Designing a nanobody against a helix-turn-helix transcriptional regulator

A tyrosine on one of the target's helices is the landmark of this site, offering a ring to pack against and a hydroxyl for hydrogen bonding. The target is a helix-turn-helix transcriptional regulator, and the binder is a nanobody (VHH). All structures and outcomes here come from computation, and none has been checked by experiment.

Target sequence: MVNIRKLKAKLVEKDISIIELANVLGIDKSTVYRKLNKSGENFTVKDVEKISKALSLTYDDINDIFFTNVVA

Starting nanobody: QVQLVETGGGLVQPGGSLRLSCTASGYSGIVLIMNWVRQAPGKGLEWLSGILVILDMEYYVDSVKGRFTISRDNAKNTLYLQMNSLQPDDTAVYFCARVEVLGETLNLRQYWGQGTQVTVSS

Folding the sequences together gives this model.
């Protein structure tokens, strides 16, 4: 349920590489690639916390990327 | 399954205050987001305020900043909205909503309460 396209766009905007993302998440690069596949289903709540803090995501960013919350 | 029940609505005069409560019961997963949303007569849903639990951060729409305060009491499993300086255009049904994750991955569920009526009229 993760919007992988928006996550990748935010990584580019913040100039964060896949290696840097792996370091943020405390996992190896191959696991990052697996999490970034189209389904994005392997992201955890802890991953969301780490990414949100590391990329300084706004409330809107977090909803758009990680939660399909449709509150107006 | 989680049930959300709002209380504390009612009739107040302009300039008055109300405190809304939203108590959760039933089996639930990990709470990620808790929100207050309102719907004025004949209008759509308007998001007002939320708590992003994983960052312990509170957010407000500009129109209610300084007048409304969101808070929670985890021991009572209750979310609050303190509403001050109420005006007639705050008249609406107020809903609480929450987003939970079920299990380890982001399998999200959204739950809504039944709503509570707030009427601001002289």
């Amino acid at each position: 349920m993760v919007n992988i396209r928006k996550l990748k766009a935010k990584l580019v905007e913040k100039d964060i590489s896949i290696i840097e993302l792996a370091n943020v998440l405390g996992i190896d690069k191959s696991t990052v690639y697996r999490k970034l596949n189209k389904s994005g289903e392997n992201f955890t709540v802890k991953d969301v916390e780490k990414i949100s803090k590391a990329l300084s995501l706004t409330y809107d960013d977090i909803n758009d990327i990680f939660f399909t919350n449709v509150v107006a | 399954q989680v049930q959300l029940v709002e209380t504390g609505g009612g009739l107040v005069q302009p300039g008055g205050s109300l405190r809304l409560s939203c108590t959760a019961s039933g089996y639930s997963g990990i709470v990620l987001i808790m929100n207050w949303v309102r719907q004025a007569p004949g209008k759509g849903l308007e998001w007002l305020s939320g708590i992003l639990v994983i960052l312990d951060m509170e957010y407000y729409v500009d129109s209610v900043k300084g007048r409304f305060t969101i808070s929670r009491d985890n021991a009572k499993n209750t979310l609050y909205l303190q509403m001050n300086s109420l005006q007639p255009d705050d008249t609406a049904v107020y809903f609480c909503a929450r987003v939970e994750v079920l299990g380890e991955t982001l399998n999200l569920r959204q739950y809504w309460g039944q709503g509570t009526q707030v009427t601001v009229s002289s």

Numbering runs sequentially along each chain, not by an antibody scheme. At the start, the landmark, target Tyr59, meets binder Asn35, Trp47, Leu52 and the binder's own Tyr59. The binding loops CDR1 and CDR3 both reach target Val45 and Phe67. Each mutant is compared with its parent, the best design up to that point.

Mutant 1. Leu55→Tyr replaces a CDR2 leucine that rests against target Lys53. The mutant is inferior by the score, and leucine stays. No reliable binding pose emerges, so the contacts cannot say why the aromatic ring is unwelcome.

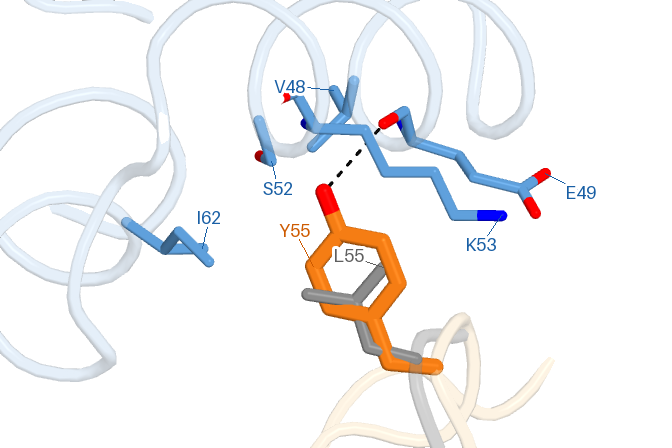
Leu55→Tyr, with the old side chain gray, the new one orange, and target Val48, Glu49, Ser52, Lys53 and Ile62 blue. Only one of the repeated predictions is pictured each time, with dashes for its possible hydrogen bonds; only those that persist from model to model count as bonds in the text.

Mutant 2. Leu106→Asn alters a CDR3 residue that contacts target Phe43, Thr44, Val45, Val48 and Phe66 and shares a backbone hydrogen bond with Phe43. It comes out behind in the prediction, and its placement on the target is uncertain. A polar amide is probably a poor match for this largely hydrophobic patch.

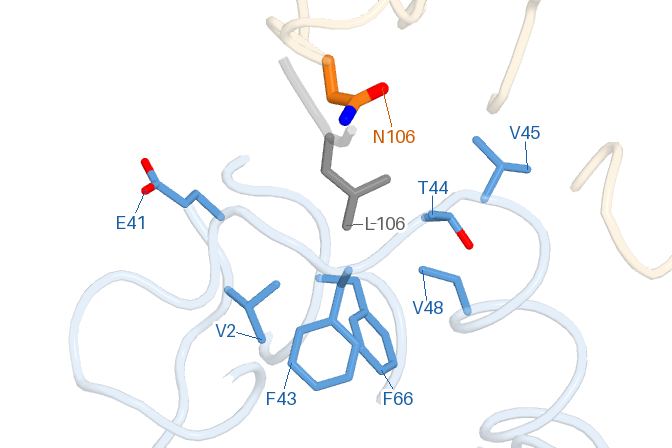
Leu106→Asn laid onto the parent's pose, with target residues including Phe43, Val45, Val48 and Phe66.

Mutant 3. Val99→Leu + Thr105→Phe changes CDR3, where Val99 has no consistent partner and Thr105 lies against target Asn42. The pair is far superior by the score, and both mutations enter the parent. Leu99 reaches target Phe67 and Val70, while Phe105 covers Thr44 as well as Asn42. Both larger side chains plausibly bury more surface, but their contributions cannot be separated.

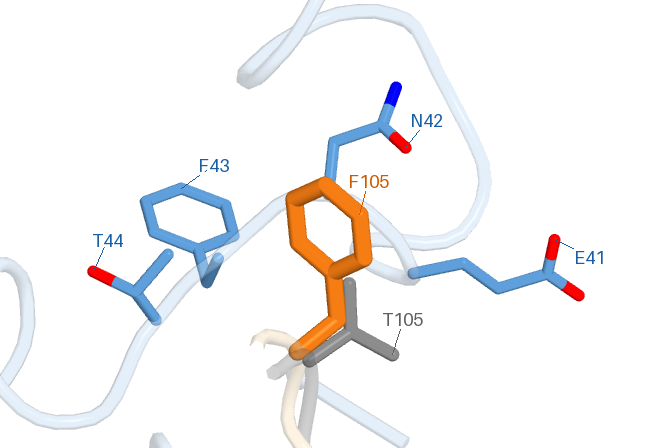
Thr105→Phe beside target Glu41, Asn42, Phe43 and Thr44.

Mutant 4. Gly50→Gln + Ile54→Thr acts on CDR2, where Gly50 grazes target Tyr59 and Ile54 sits on target Val45, Val48 and Glu49. The combination is predicted to weaken binding greatly and is dropped. With no dependable pose to inspect, crowding by glutamine and lost hydrophobic contact at position 54 remain only possibilities.

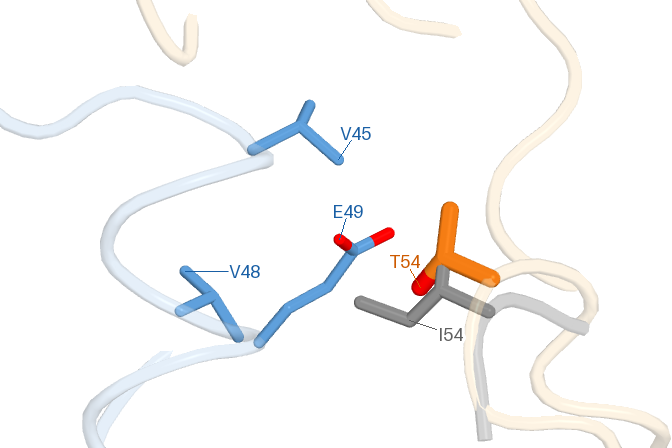
Ile54→Thr with target Val45, Val48 and Glu49.

Mutant 5. Val101→Ala trims a CDR3 side chain that contacts target Val45. This mutant comes out ahead in the prediction and becomes the parent. Ala101 only brushes Val45, but binder Ile30 now packs there and binder Glu104 makes a backbone hydrogen bond to it, while binder Leu106 loses its bond to target Phe43. The smaller residue seems to let its neighbours settle around Val45.

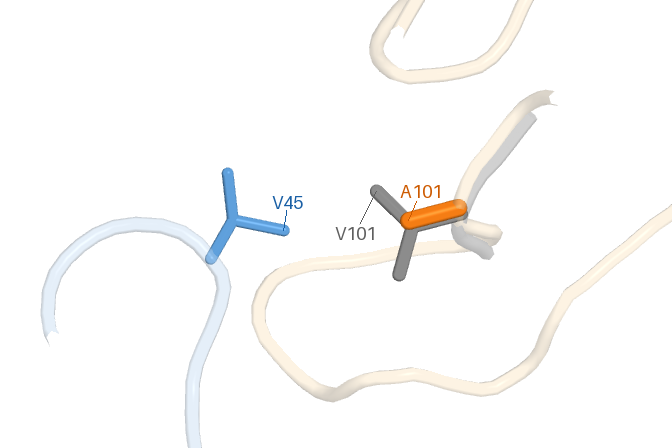
Val101→Ala next to target Val45.

Mutant 6. Leu99→Ile + Phe105→Thr replaces the leucine on target Phe67 and Val70 and the ring on target Asn42 and Thr44. By the score, the result is inferior. Ile99 keeps only Val70, and Thr105 merely skims target Glu41, Phe43 and Thr44. Binder residues 108 to 110 gain contacts with target Val71, including backbone hydrogen bonds, but these apparently do not repay the lost packing.

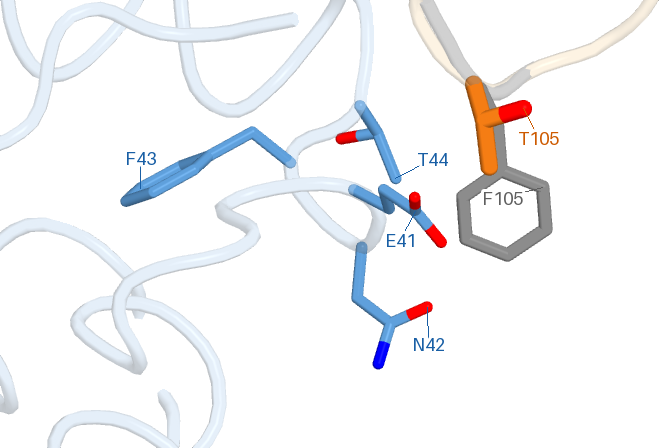
Phe105→Thr against target Glu41, Asn42, Phe43 and Thr44.

Mutant 7. Leu99→Phe + Gln110→Ser enlarges the residue on target Phe67 and Val70 and shortens a CDR3 glutamine at the edge of Val70. The prediction puts it far behind the parent. Phe99 holds Val70 but not Phe67, Ser110 makes no lasting contact, and binder Ile30 leaves target Val45. The ring may fit poorly and shift the loops, although serine could share the blame.

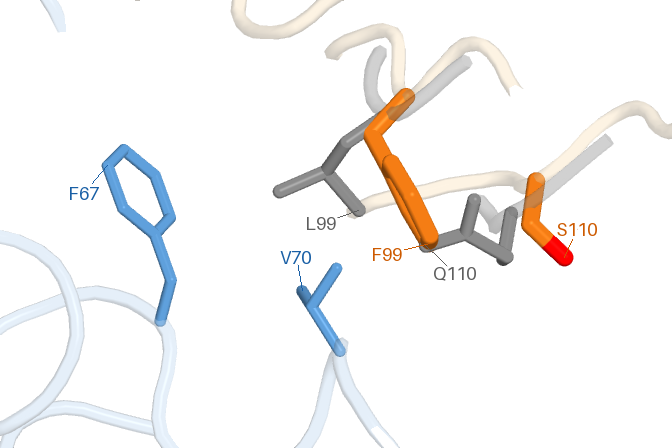
Leu99→Phe + Gln110→Ser with target Phe67 and Val70.

Mutant 8. Leu55→Val + Leu99→Asn exchanges the leucines lying on target Lys53 and on target Phe67 and Val70, respectively. Predicted binding weakens sharply. Val55 still meets Lys53, but Asn99 misses Phe67, and binder Ile54 parts from target Glu49. New contacts from binder Met57 to target Thr58 and binder Glu104 to target Thr44 do not rescue it. Each replacement of Leu99 loses Phe67, which suggests that this contact matters, though each comes with a second mutation.

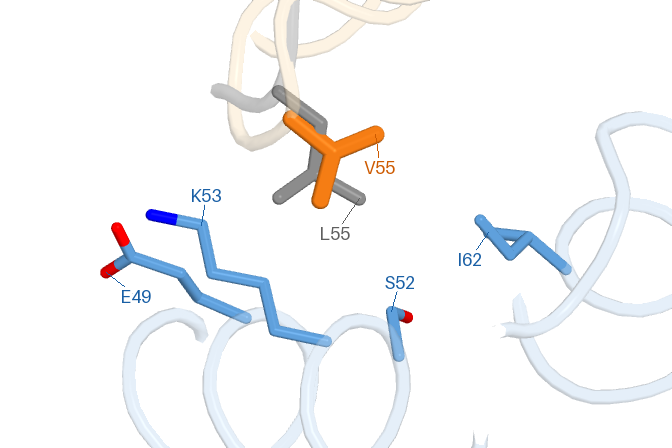
Leu55→Val near target Glu49, Ser52, Lys53 and Ile62.

Mutant 9. Ile33→Trp + Ile54→Arg changes a CDR1 contact with target Phe67 and the CDR2 contact with target Val45, Val48 and Glu49. The mutant is inferior by the score. Trp33 trades Phe67 for target Val70 and a hydrogen bond to Asn63. Arg54 leaves both valines and forms a salt bridge with Glu49, which binder Leu55 now also touches. Polar groups must shed water to pair, so the new bonds may be worth less than the packing they replace.

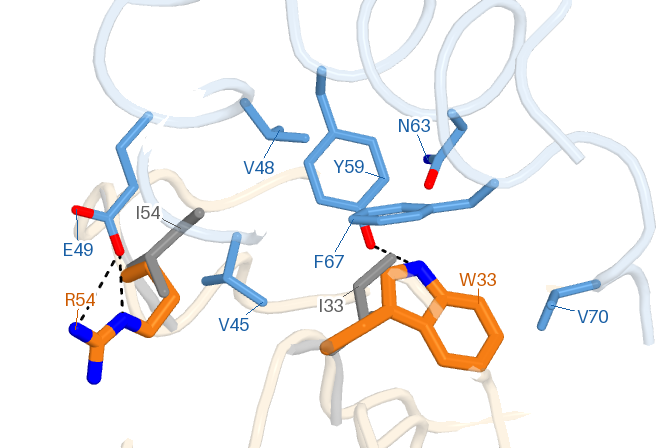
Ile33→Trp + Ile54→Arg with target residues including Val45, Glu49, Asn63, Phe67 and Val70.

Mutant 10. Glu58→Ile removes a CDR2 charge that has no stable contact with the target. The prediction is essentially unchanged, and the parent is retained. Binder Met57 picks up target Thr58, but Ile58 itself finds no partner, which probably explains the indifference.

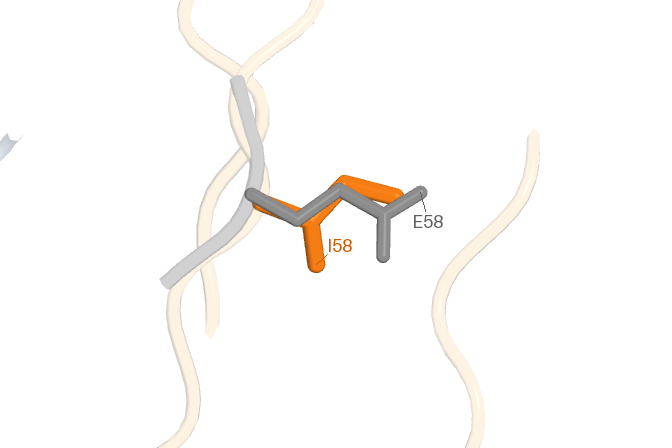
Glu58→Ile, with no target residue near enough to draw.

Mutant 11. Leu108→Val + Gln110→Phe shortens a CDR3 leucine on target Phe67 and puts a ring where glutamine brushes target Val70. Together they are predicted to weaken binding. Neither new residue engages the target consistently. Valine is likely too short to reach Phe67, though its effect is not isolated.

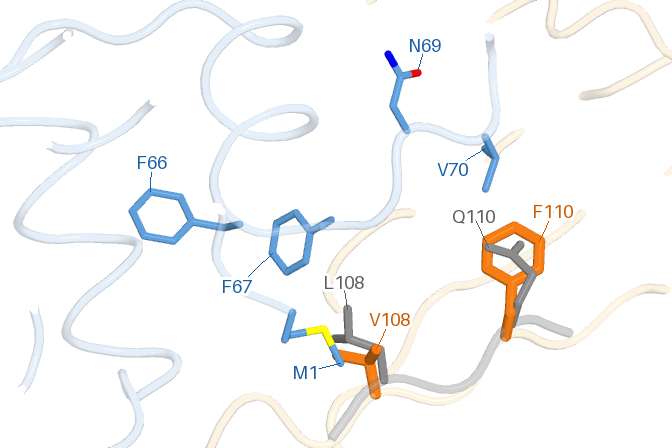
Leu108→Val + Gln110→Phe with target Met1, Phe66, Phe67, Asn69 and Val70.

Mutant 12. Leu106→Val shortens the side chain nestled among target Phe43, Thr44, Val45 and Val48. This one falls behind in the prediction. Val106 recovers the backbone hydrogen bond to Phe43 but loses the packing, and binder Asn35 loses its hydrogen bond to target Tyr59. Taken with the asparagine mutant, this suggests that position 106 needs reach as well as hydrophobicity.

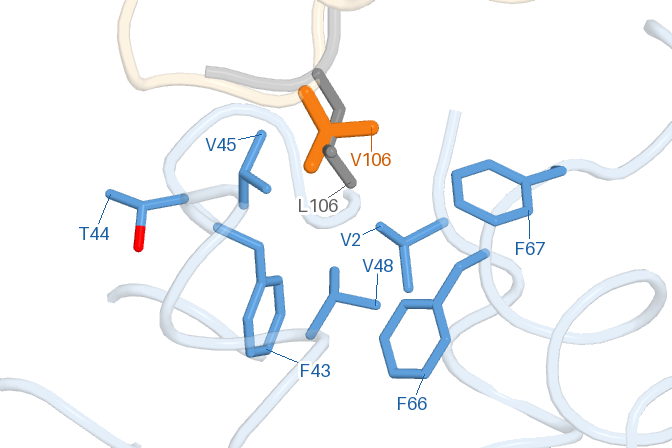
Leu106→Val among target residues including Phe43, Thr44, Val45 and Val48.

Mutant 13. Glu58→Ile + Tyr59→Ala replaces the unengaged glutamate and removes the binder ring that leans on target Tyr59. The mutant is superior by the score, and both mutations are carried forward. Ala59 still contacts the target tyrosine, Ile58 grazes it, and binder Trp47 returns to it as Asn35 loses its hydrogen bond. Binder Met57 gains target Thr58, and Leu106 regains its backbone bond to target Phe43. Since Glu58→Ile alone is neutral, the alanine probably drives the gain, perhaps by allowing a closer fit.

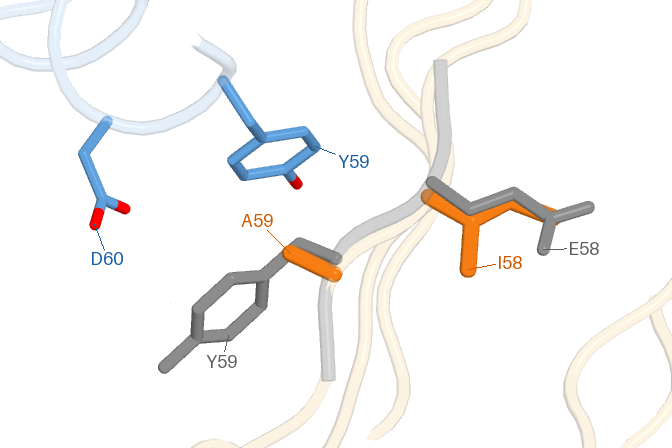
Glu58→Ile + Tyr59→Ala on the binder, facing target Tyr59 and Asp60.

Mutant 14. Gly50→Ser adds a small polar side chain where glycine lightly touches target Tyr59. It comes out about level with the parent and is not kept. Ser50 packs against that tyrosine and hydrogen bonds to it, but binder Trp47 loses its contact there, so gain and loss may cancel.

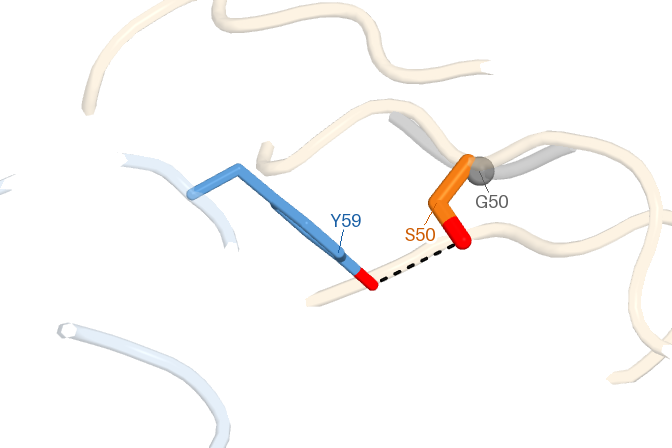
Gly50→Ser beside target Tyr59.

Mutant 15. Leu55→Arg + Phe105→Leu changes the residues on target Lys53 and on target Asn42 and Thr44. By the score it is roughly a tie, so the parent stands. Arg55 keeps Lys53 and adds hydrogen bonding to target Ser52, while Leu105 retains only Asn42. Binder Ile54 and Met57 lose target Val45 and Thr58, respectively. The polar gains may offset the thinner packing.

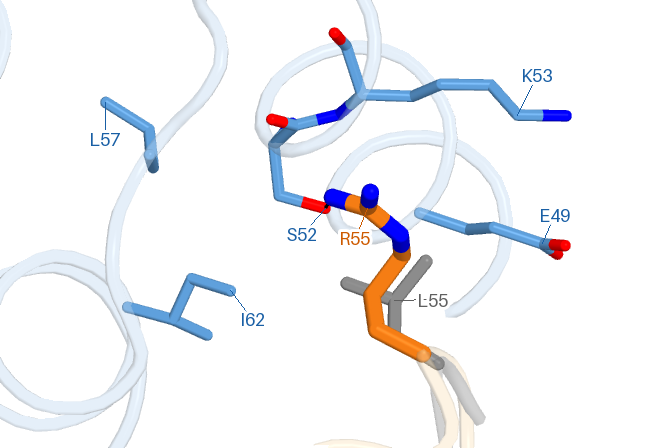
Leu55→Arg with target Glu49, Ser52, Lys53, Leu57 and Ile62.

Mutant 16. Gly50→Arg + Leu52→Asn replaces the glycine bordering target Tyr59 and a CDR2 leucine on target Tyr59 and Ile62. A large weakening of binding is predicted. Arg50 hydrogen bonds to target Asn63, but Asn52 makes only glancing contacts. Binder Trp47, Met57 and Leu108 lose target Tyr59, Thr58 and Phe67, respectively, although Leu55 gains target Ser52 and Ile62. Added bulk and polarity here appear to disturb packing across the interface.

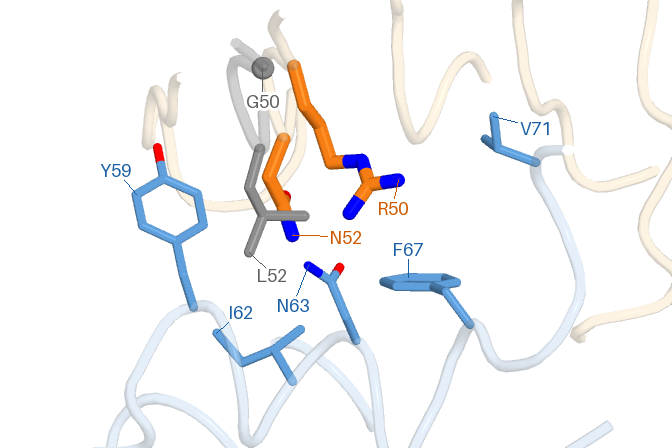
Gly50→Arg + Leu52→Asn with target Tyr59, Ile62, Asn63, Phe67 and Val71.

Mutant 17. Ile58→Lys + Ala101→Val changes residues that only skim target Tyr59 and Val45, respectively. It comes out behind in the prediction. Lys58 remains peripheral, while Val101 presses on Val45, and binder Ile30 and Glu104 lose their contacts with that residue. This mirrors mutant 5 and points to valine as the likely cause, though lysine may contribute.

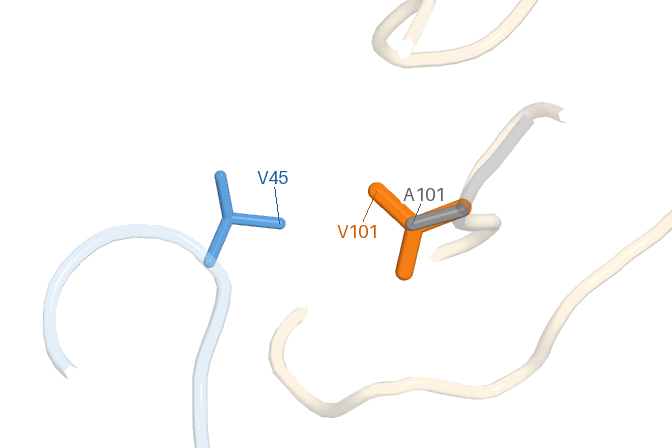
Ala101→Val next to target Val45.

The best design overall is mutant 13, which carries Glu58→Ile + Tyr59→Ala + Val99→Leu + Val101→Ala + Thr105→Phe. It is far superior to the starting nanobody by the score, and its interface is modelled with confidence.

Final nanobody: QVQLVETGGGLVQPGGSLRLSCTASGYSGIVLIMNWVRQAPGKGLEWLSGILVILDMIAYVDSVKGRFTISRDNAKNTLYLQMNSLQPDDTAVYFCARLEALGEFLNLRQYWGQGTQVTVSS

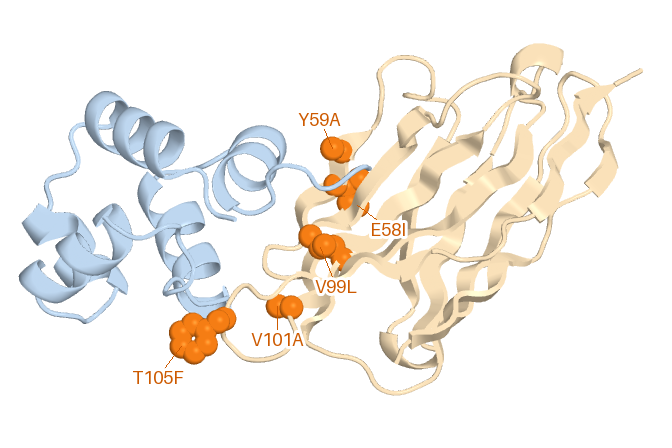
The final complex, with the target pale blue, the binder pale orange, and side chains that differ from the start as orange spheres.

For this target, the predictions favor a hydrophobic surface with carefully sized side chains. Target Phe67 is covered by the aliphatic binder residues Leu32, Ile33, Leu99 and Leu108, and leucine is the best supported choice at 99. The target stretch from Asn42 to Glu49 takes Ile54, a full-length leucine at 106 and a large hydrophobic residue at 105, with backbone hydrogen bonds from Glu104 and Leu106. Target Tyr59 is met by binder Trp47, Leu52 and Met57. Alanine is favored at binder positions 59 and 101, apparently because it leaves neighbours room to pack.

There is some freedom at binder position 58, serine is tolerated at 50, and so is arginine at 55, at least alongside Leu105. The predictions disfavor designs with bulky residues at 50, tyrosine at 55, shortened side chains at 106 or 108, or polar replacements at 52, 54, 99 or 106, though much of this evidence comes from paired mutations. Above all, they favor keeping well-fitted hydrophobic packing over trading it for a hydrogen bond or salt bridge.